# Substitutions in a minibinder against Protein yippee-like

The target is the eukaryotic Protein yippee-like, possibly a single domain of it.

Target sequence: MEDLVGPRLYSCFNCRNHVSLHDDIISKAFQGRNGRAFLFSHAMNISVGPKEDRHLITGLHTVADIYCGDCREVLGWKYVRAYEASQKYKEGKFIFEKAKIVKENW

Starting minibinder: PPPPADRAAQRRLVREALRLFRRLEARGYDLHDPYYIEPDEEGRPVIYEEDDSPMTAAQLRAFNAKLRRLL

The two are predicted to dock like this:
Amino acid sequence: MEDLVGPRLYSCFNCRNHVSLHDDIISKAFQGRNGRAFLFSHAMNISVGPKEDRHLITGLHTVADIYCGDCREVLGWKYVRAYEASQKYKEGKFIFEKAKIVKENW
Amino acid sequence: PPPPADRAAQRRLVREALRLFRRLEARGYDLHDPYYIEPDEEGRPVIYEEDDSPMTAAQLRAFNAKLRRLL
């Protein structure tokens, strides 16, 4: 066994598939469909769904739902494109809804 | 907690924001944006800023003005 514990993880709430790392959080202050959501720089073991244009309070975005790669639960969305300059930091980043992920290896 | 008058103003402005959200959703807006809503210890809805602090009355007035301009 390695002397160090692995990174702090988030897993799918439904099947415990590993989907993101605590260290990859960019912001914890997002609103999702099911309450608070976290913006992550990376995601793993997920599928990206169809792209859709959405009018957010912060302007037009292209987004795609993200699904757990194992159980197919919707876990959040990916910001594919942000059309306002102030919102470009979201591009390529992933939202996981807090209610759809659980802490693992903490 | 804030003084009673500030708390009352905050609560009224949060209720107004929630009503504006429903109207915006009815018009097709997606409200998944950088703020979040969670209940406080007494079950009342609170809107939070990036730094996890509750929006002040002044911040809520500006927030609600922005929402109204989208309608």

All structures and binding effects here are computed predictions, not experimental measurements.

1. E49R reverses a charge on the binder's second strand, where Glu49 only grazes target Ala29. Placed in the starting design, it is predicted to be strongly favorable to binding, and the mutant becomes the incumbent, the design to beat. Arg49 also just grazes Ala29, so contacts don't explain the gain. Shedding a negative charge may help near the target's lysines and arginines.

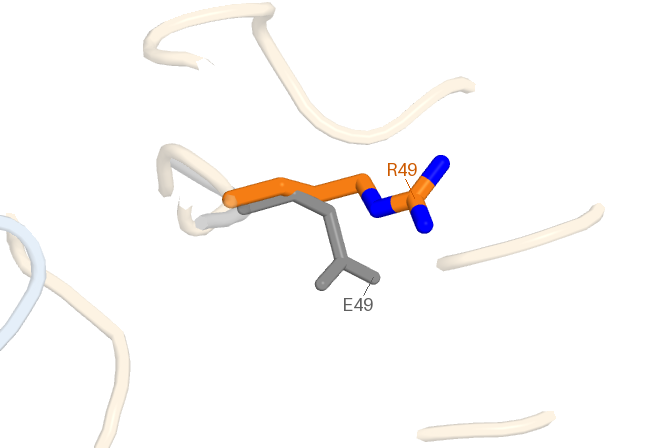
E49R, with the old side chain gray and the new one orange; target residues, blue in these close-ups, are too distant to appear here. Here and below, any dashes link polar atoms that lie close in one sampled model; the description keeps to bonds found in a majority of the models.

2. H32E, D33F, P34W and Y36Q alter the binder's central loop. His32 lies against target Gly32, Arg33 and Trp77, while Asp33 hydrogen-bonds to target Thr58 and pairs with Lys90. Pro34 touches target Phe30 and Thr58, and Tyr36 meets target Ala29 and Arg36. Against the incumbent, the set is predicted to leave a much poorer binder. No reliable bound structure emerges. Burying a phenyl ring among Asp33's polar partners is one possible cause.

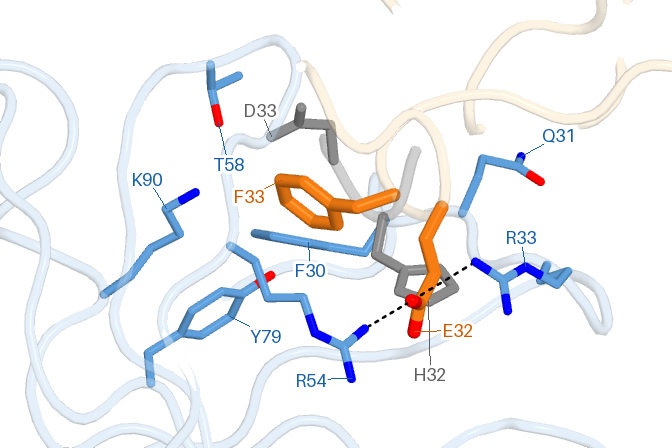
D33F and H32E, with target Arg33, Thr58 and Lys90.

3. L31M, H32W, P34M and Y36Q revisit three of those positions and add Leu31, which rests on target Ile57. After these substitutions, predicted affinity is far lower. The binder cannot be placed with confidence, suggesting that keeping Asp33 is not enough when its neighbors change this much.

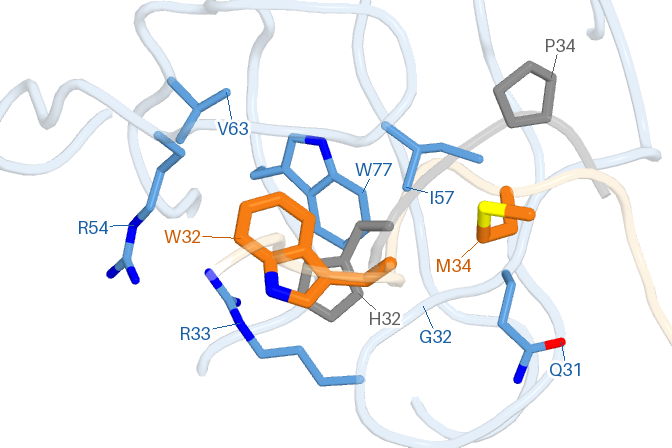
H32W and P34M, with target Arg33, Ile57 and Trp77.

4. Y36A removes the ring lying against target Ala29 and Arg36. In this mutant, modelled recognition of the target is poorer, so the incumbent stays. Ala36 still reaches both residues, but a methyl group probably covers them less fully. Binder Glu50 also loses touch with target Ala29.

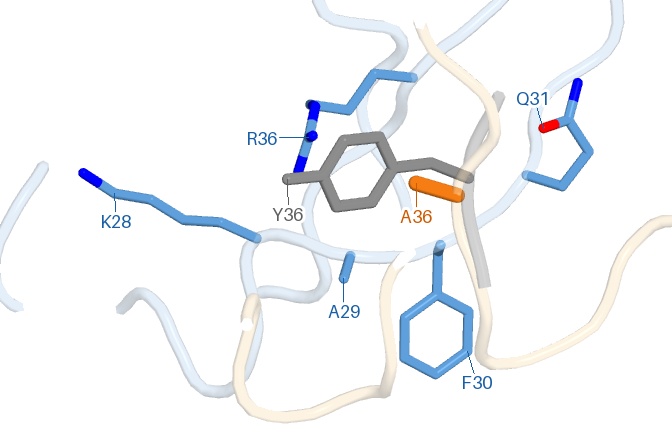
Y36A, with target Ala29 and Arg36.

5. Y35V and Y36V replace both loop tyrosines. Tyr35 makes backbone hydrogen bonds with target Ala29 and Gln31, and Tyr36 covers target Ala29 and Arg36. In the incumbent, the pair seems from the prediction to be very unfavorable to binding. There is no dependable complex to inspect, though adjacent valines might distort the backbone pairing while supplying less surface.

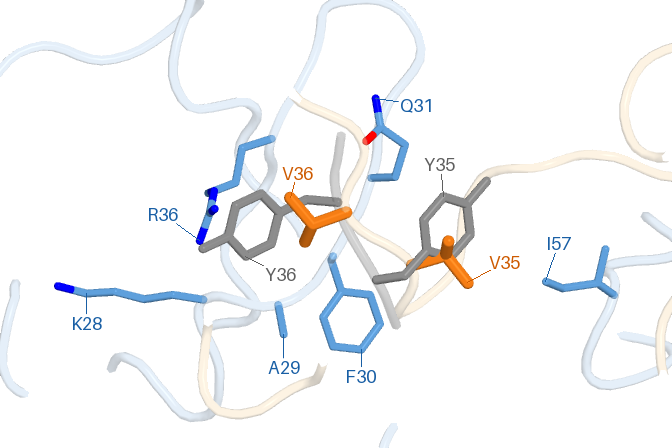
Y35V and Y36V, with target Ala29, Gln31 and Arg36.

6. R22A, H32T, Y36A and E50F come together. Arg22, in the first helix, has no stable target contact, His32 sits by target Gly32, Arg33 and Trp77, and Tyr36 and Glu50 both touch target Ala29. The combination is predicted to make a better binder, and all four are carried forward. Phe50 nestles against target Ile26, Ser27, Phe30 and Tyr89, with a backbone hydrogen bond to Ser27, while Thr32 hydrogen-bonds to target Arg54. Covering that largely hydrophobic patch plausibly outweighs the cost of Y36A, although no substitution can be credited individually.

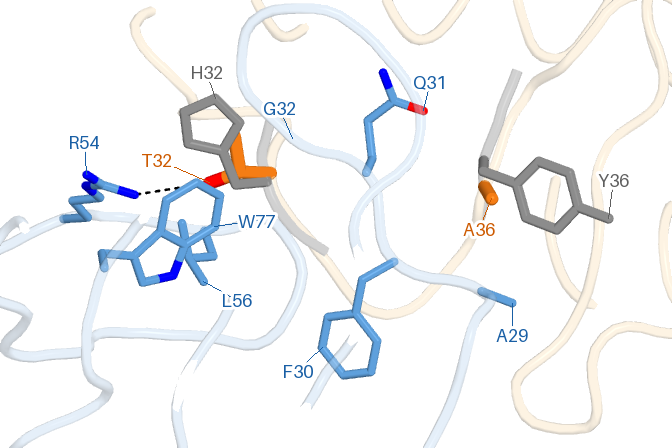
H32T and Y36A, with target Ala29, Gln31, Arg54 and Trp77.

7. The next mutant carries T32A, I37V, F50I and D52E. Thr32 and Phe50 make the contacts just described, the Ile37 backbone bonds to target Gln31, and Asp52 forms a salt bridge with target Arg36. With these substitutions, computed affinity is much lower. Ala32 retains only target Trp77, Ile50 misses target Ile26, and Glu52 leaves Arg36 for target Lys28, while Val37 keeps its bond. Several losses probably add up.

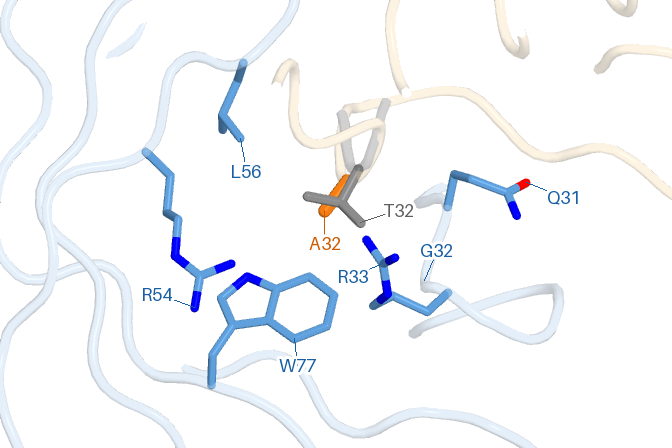
T32A, with target Gln31, Arg33, Arg54 and Trp77.

8. P3S changes a proline near the binder's N-terminus that has no lasting contact with the target. In this mutant, predicted recognition is essentially intact, and the incumbent is kept. Ser3 likewise finds no partner, presumably because it lies outside the interface.

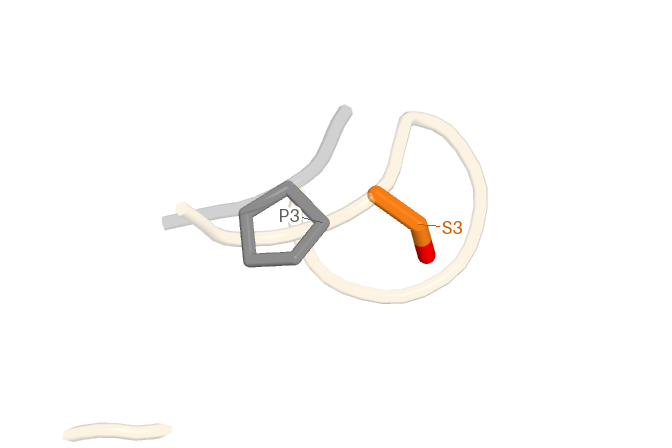
P3S, with no target residue near enough to show.

9. Y35T and R49N replace Tyr35, which leans on target Gln31 and Ile57, and Arg49, which merely brushes target Ala29. The pair appears favorable to predicted binding, and both enter the incumbent. Thr35 keeps the backbone bond to target Gln31 but not the one to Ala29, and Asn49 stays peripheral. Binder Phe21, Leu24 and Leu31 now close around target Ile57. Removing the ring may let them settle there, but the two substitutions are not tested separately.

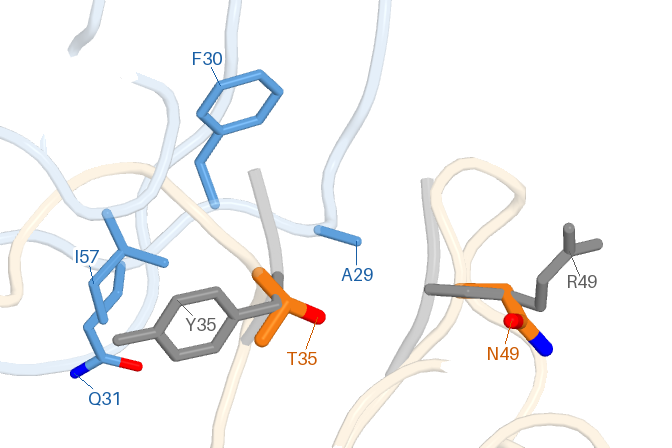
Y35T and R49N, with target Ala29, Gln31 and Ile57.

10. Y29F and D33N remove a hydroxyl and a charge. Tyr29 runs along target His55, Leu56 and Ile57, while Asp33 bonds to target Thr58, Tyr79 and Lys90. Against the incumbent, they are predicted to leave a far poorer binder, with no trustworthy docked arrangement. Asparagine cannot form the Lys90 salt bridge, which is a likely cause, though Y29F may contribute.

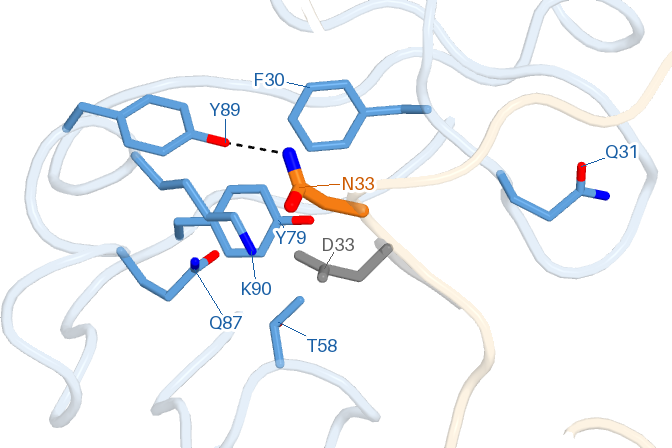
D33N, with target Thr58, Tyr79 and Lys90.

11. F21I and P34S change a helix residue and a loop residue that both touch target Ile57. Afterward, expected affinity is much lower. Neither new residue holds that contact, and binder Leu24 loses it too. Ser34 gains a backbone bond to target Gln31, apparently too little to offset a less covered Ile57 and a more flexible loop.

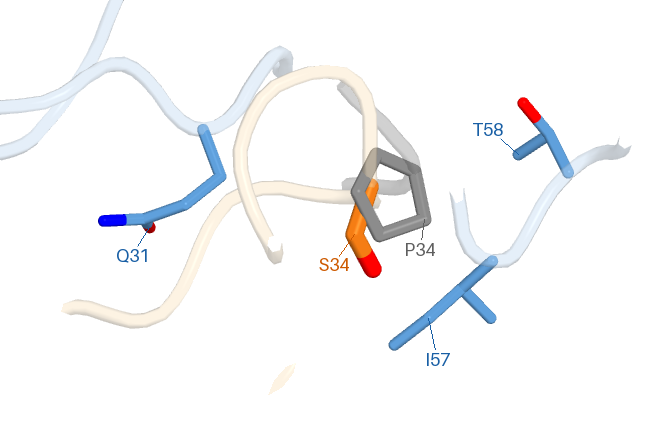
P34S, with target Gln31, Ile57 and Thr58.

12. D30F replaces a loop aspartate that touches target Leu56 and pairs, backbone to backbone, with target His55. In this mutant, modelled recognition is far poorer. Phe30 reaches target Arg54, Leu56 and Trp77, but the His55 bond disappears, and binder Leu24 and Tyr29 come off target Ile57. The ring may gain its contacts by displacing the loop, and it also removes an acid near Arg54.

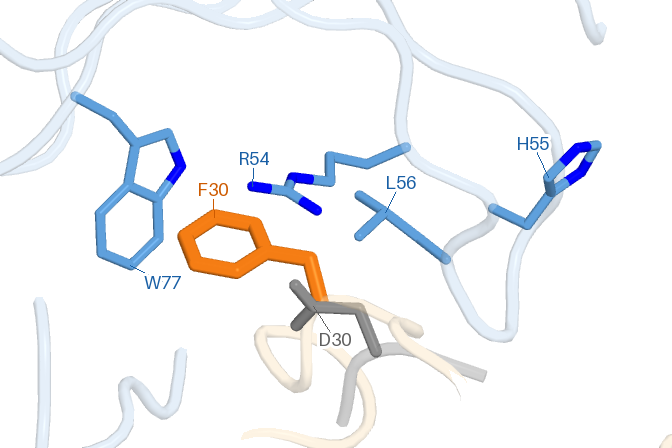
D30F, with target Arg54, His55, Leu56 and Trp77.

13. A36Y, E41D, F50G and L70A are spread across the binder. Ala36 meets target Ala29 and Arg36, Glu41 has no steady partner, Phe50 covers the patch around target Phe30, and Leu70 touches target Ile57 from the second helix. In the incumbent, they are modelled as highly unfavorable to binding. No convincing complex results. Stripping side chains from two hydrophobic sites seems the likeliest reason.

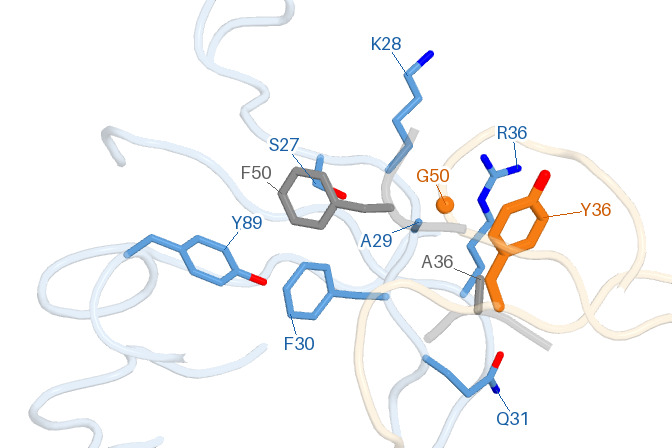
A36Y and F50G, with target Ala29, Phe30, Arg36 and Tyr89.

14. Y48T and D52N alter Tyr48, a strand residue skimming target Ala29 and Arg36, and Asp52, which is salt-bridged to that arginine. They are predicted to make a much poorer binder than the incumbent. Asn52 offers Arg36 only a neutral hydrogen bond, and Thr48 remains marginal. The lost charge may matter, as may any support Tyr48 gives the binder's fold.

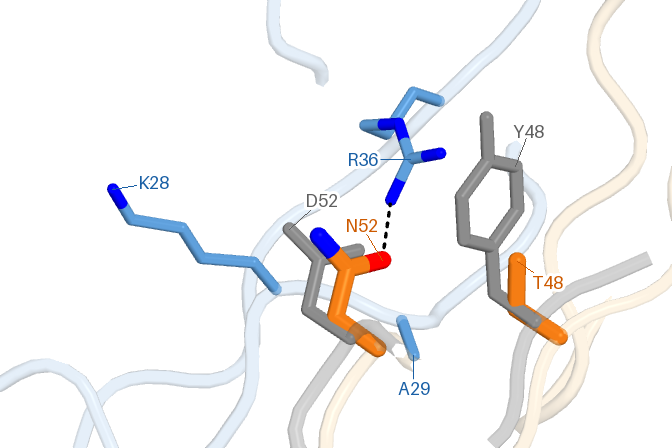
D52N and Y48T, with target Lys28, Ala29 and Arg36.

15. D30Y and F50Y put tyrosines in place of Asp30, beside target His55 and Leu56, and Phe50, on target Ile26, Ser27, Phe30 and Tyr89. After both, predicted affinity is far lower. Tyr30 keeps the His55 backbone bond, but Tyr50 loses Ile26, and binder Phe21 and Leu24 leave target Ile57. As with D30F, a ring at position 30 may disturb nearby packing, and the hydroxyl at 50 could add to the cost.

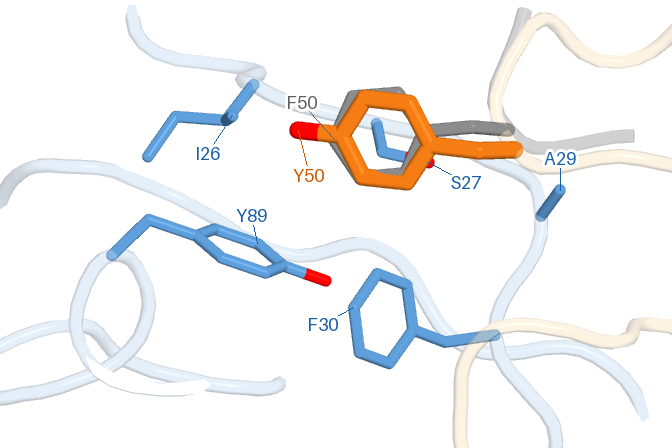
F50Y, with target Ile26, Ser27, Phe30 and Tyr89.

16. L24F, L31F, D33T and L70F enlarge three leucines around target Ile57 and replace the aspartate paired with target Lys90. In this mutant, computed recognition is much poorer, and the binding geometry is unresolved. Crowding around Ile57 and loss of the charge are both plausible explanations.

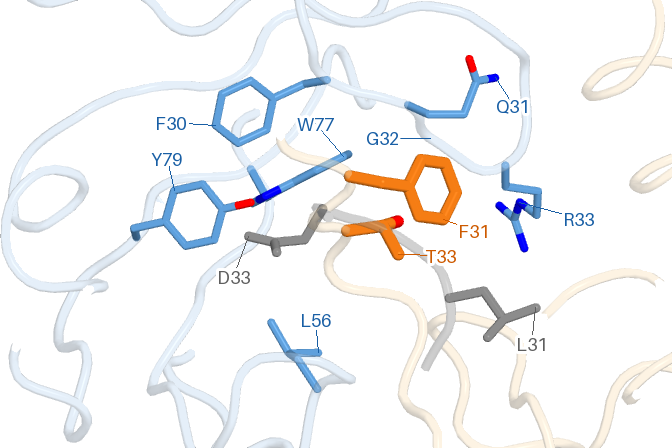
D33T and L31F, with target Gln31, Leu56, Trp77 and Tyr79.

17. D33E adds one methylene to the acid that engages target Thr58, Tyr79 and Lys90. Placed in the incumbent, it is predicted to be strongly unfavorable to binding. Glu33 keeps all three polar partners, though its packing shifts from target Thr58 to Phe30, and binder Phe50 loses target Ile26. These modest changes hardly explain so large a drop, but the longer chain may fit only with strain.

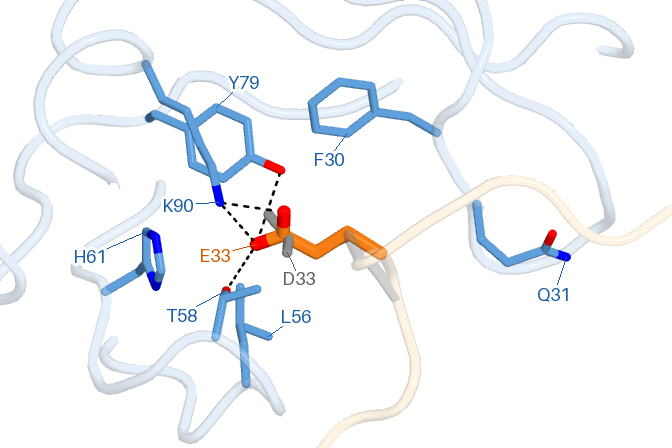
D33E, with target Phe30, Thr58, Tyr79 and Lys90.

18. D30W and D33W replace Asp30, beside target His55 and Leu56, and Asp33, bonded to target Thr58, Tyr79 and Lys90. Against the incumbent, they are expected to leave a far poorer binder. Both keep their backbone bonds, Trp30 reaches target Arg54 and Val63, and Trp33 lies on target Ile57. The side-chain bonds of Asp33 are gone, however, and added hydrophobic surface apparently cannot replace them.

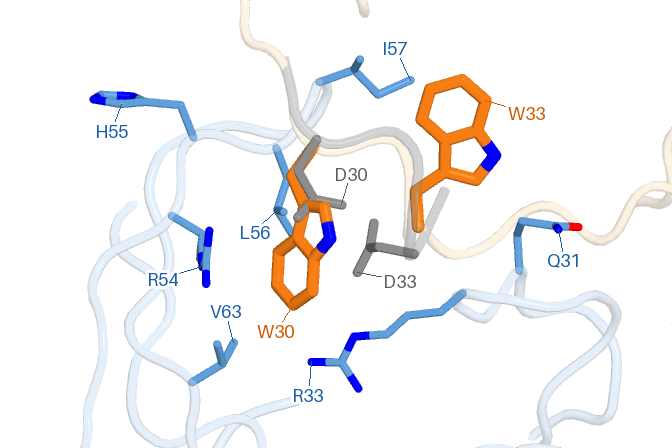
D33W and D30W, with target Arg54, Leu56, Ile57 and Val63.

The best design overall is mutant 9, which differs from the start by R22A, H32T, Y35T, Y36A, E49N and E50F. It is predicted to bind far better than the starting design, with a confidently modelled interface.

Final sequence: PPPPADRAAQRRLVREALRLFARLEARGYDLTDPTAIEPDEEGRPVIYNFDDSPMTAAQLRAFNAKLRRLL

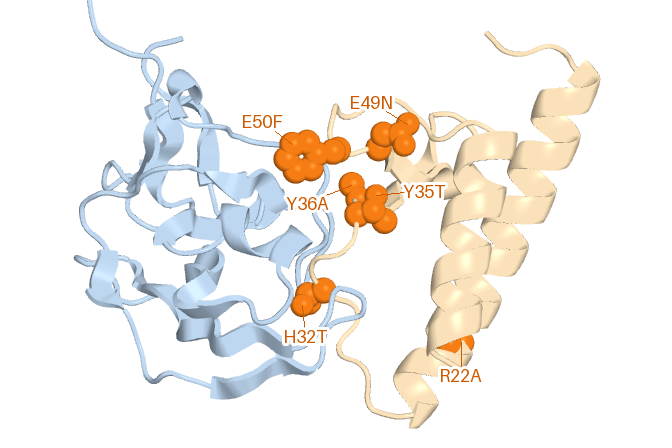
The final complex, with the target pale blue, the binder pale orange and side chains that differ from the start as orange spheres.

For this target, the predictions favor a binder loop whose backbone pairs with target His55, Gln31 and Ala29. Within it, position 33 should be aspartate, facing target Thr58, Tyr79 and Lys90, since even glutamate fares badly. Asp30 and Pro34 are best kept. Small residues work at 32, 35 and 36 in combination, although Ala36 alone is a loss.

Around that loop, the favored design covers two hydrophobic sites. Binder Phe21, Leu24, Tyr29, Leu31, Pro34, Leu67 and Leu70 surround target Ile57, while binder Phe50 sits on target Ile26, Phe30 and Tyr89. Acids at binder positions 38 and 52 complement target Arg36, with Glu38 also reaching target Lys98. The predictions argue against glutamate at 49, aromatic rings at 30, and combinations that neutralize Asp33 or Asp52, shrink Phe50 or uncover the target's Ile57.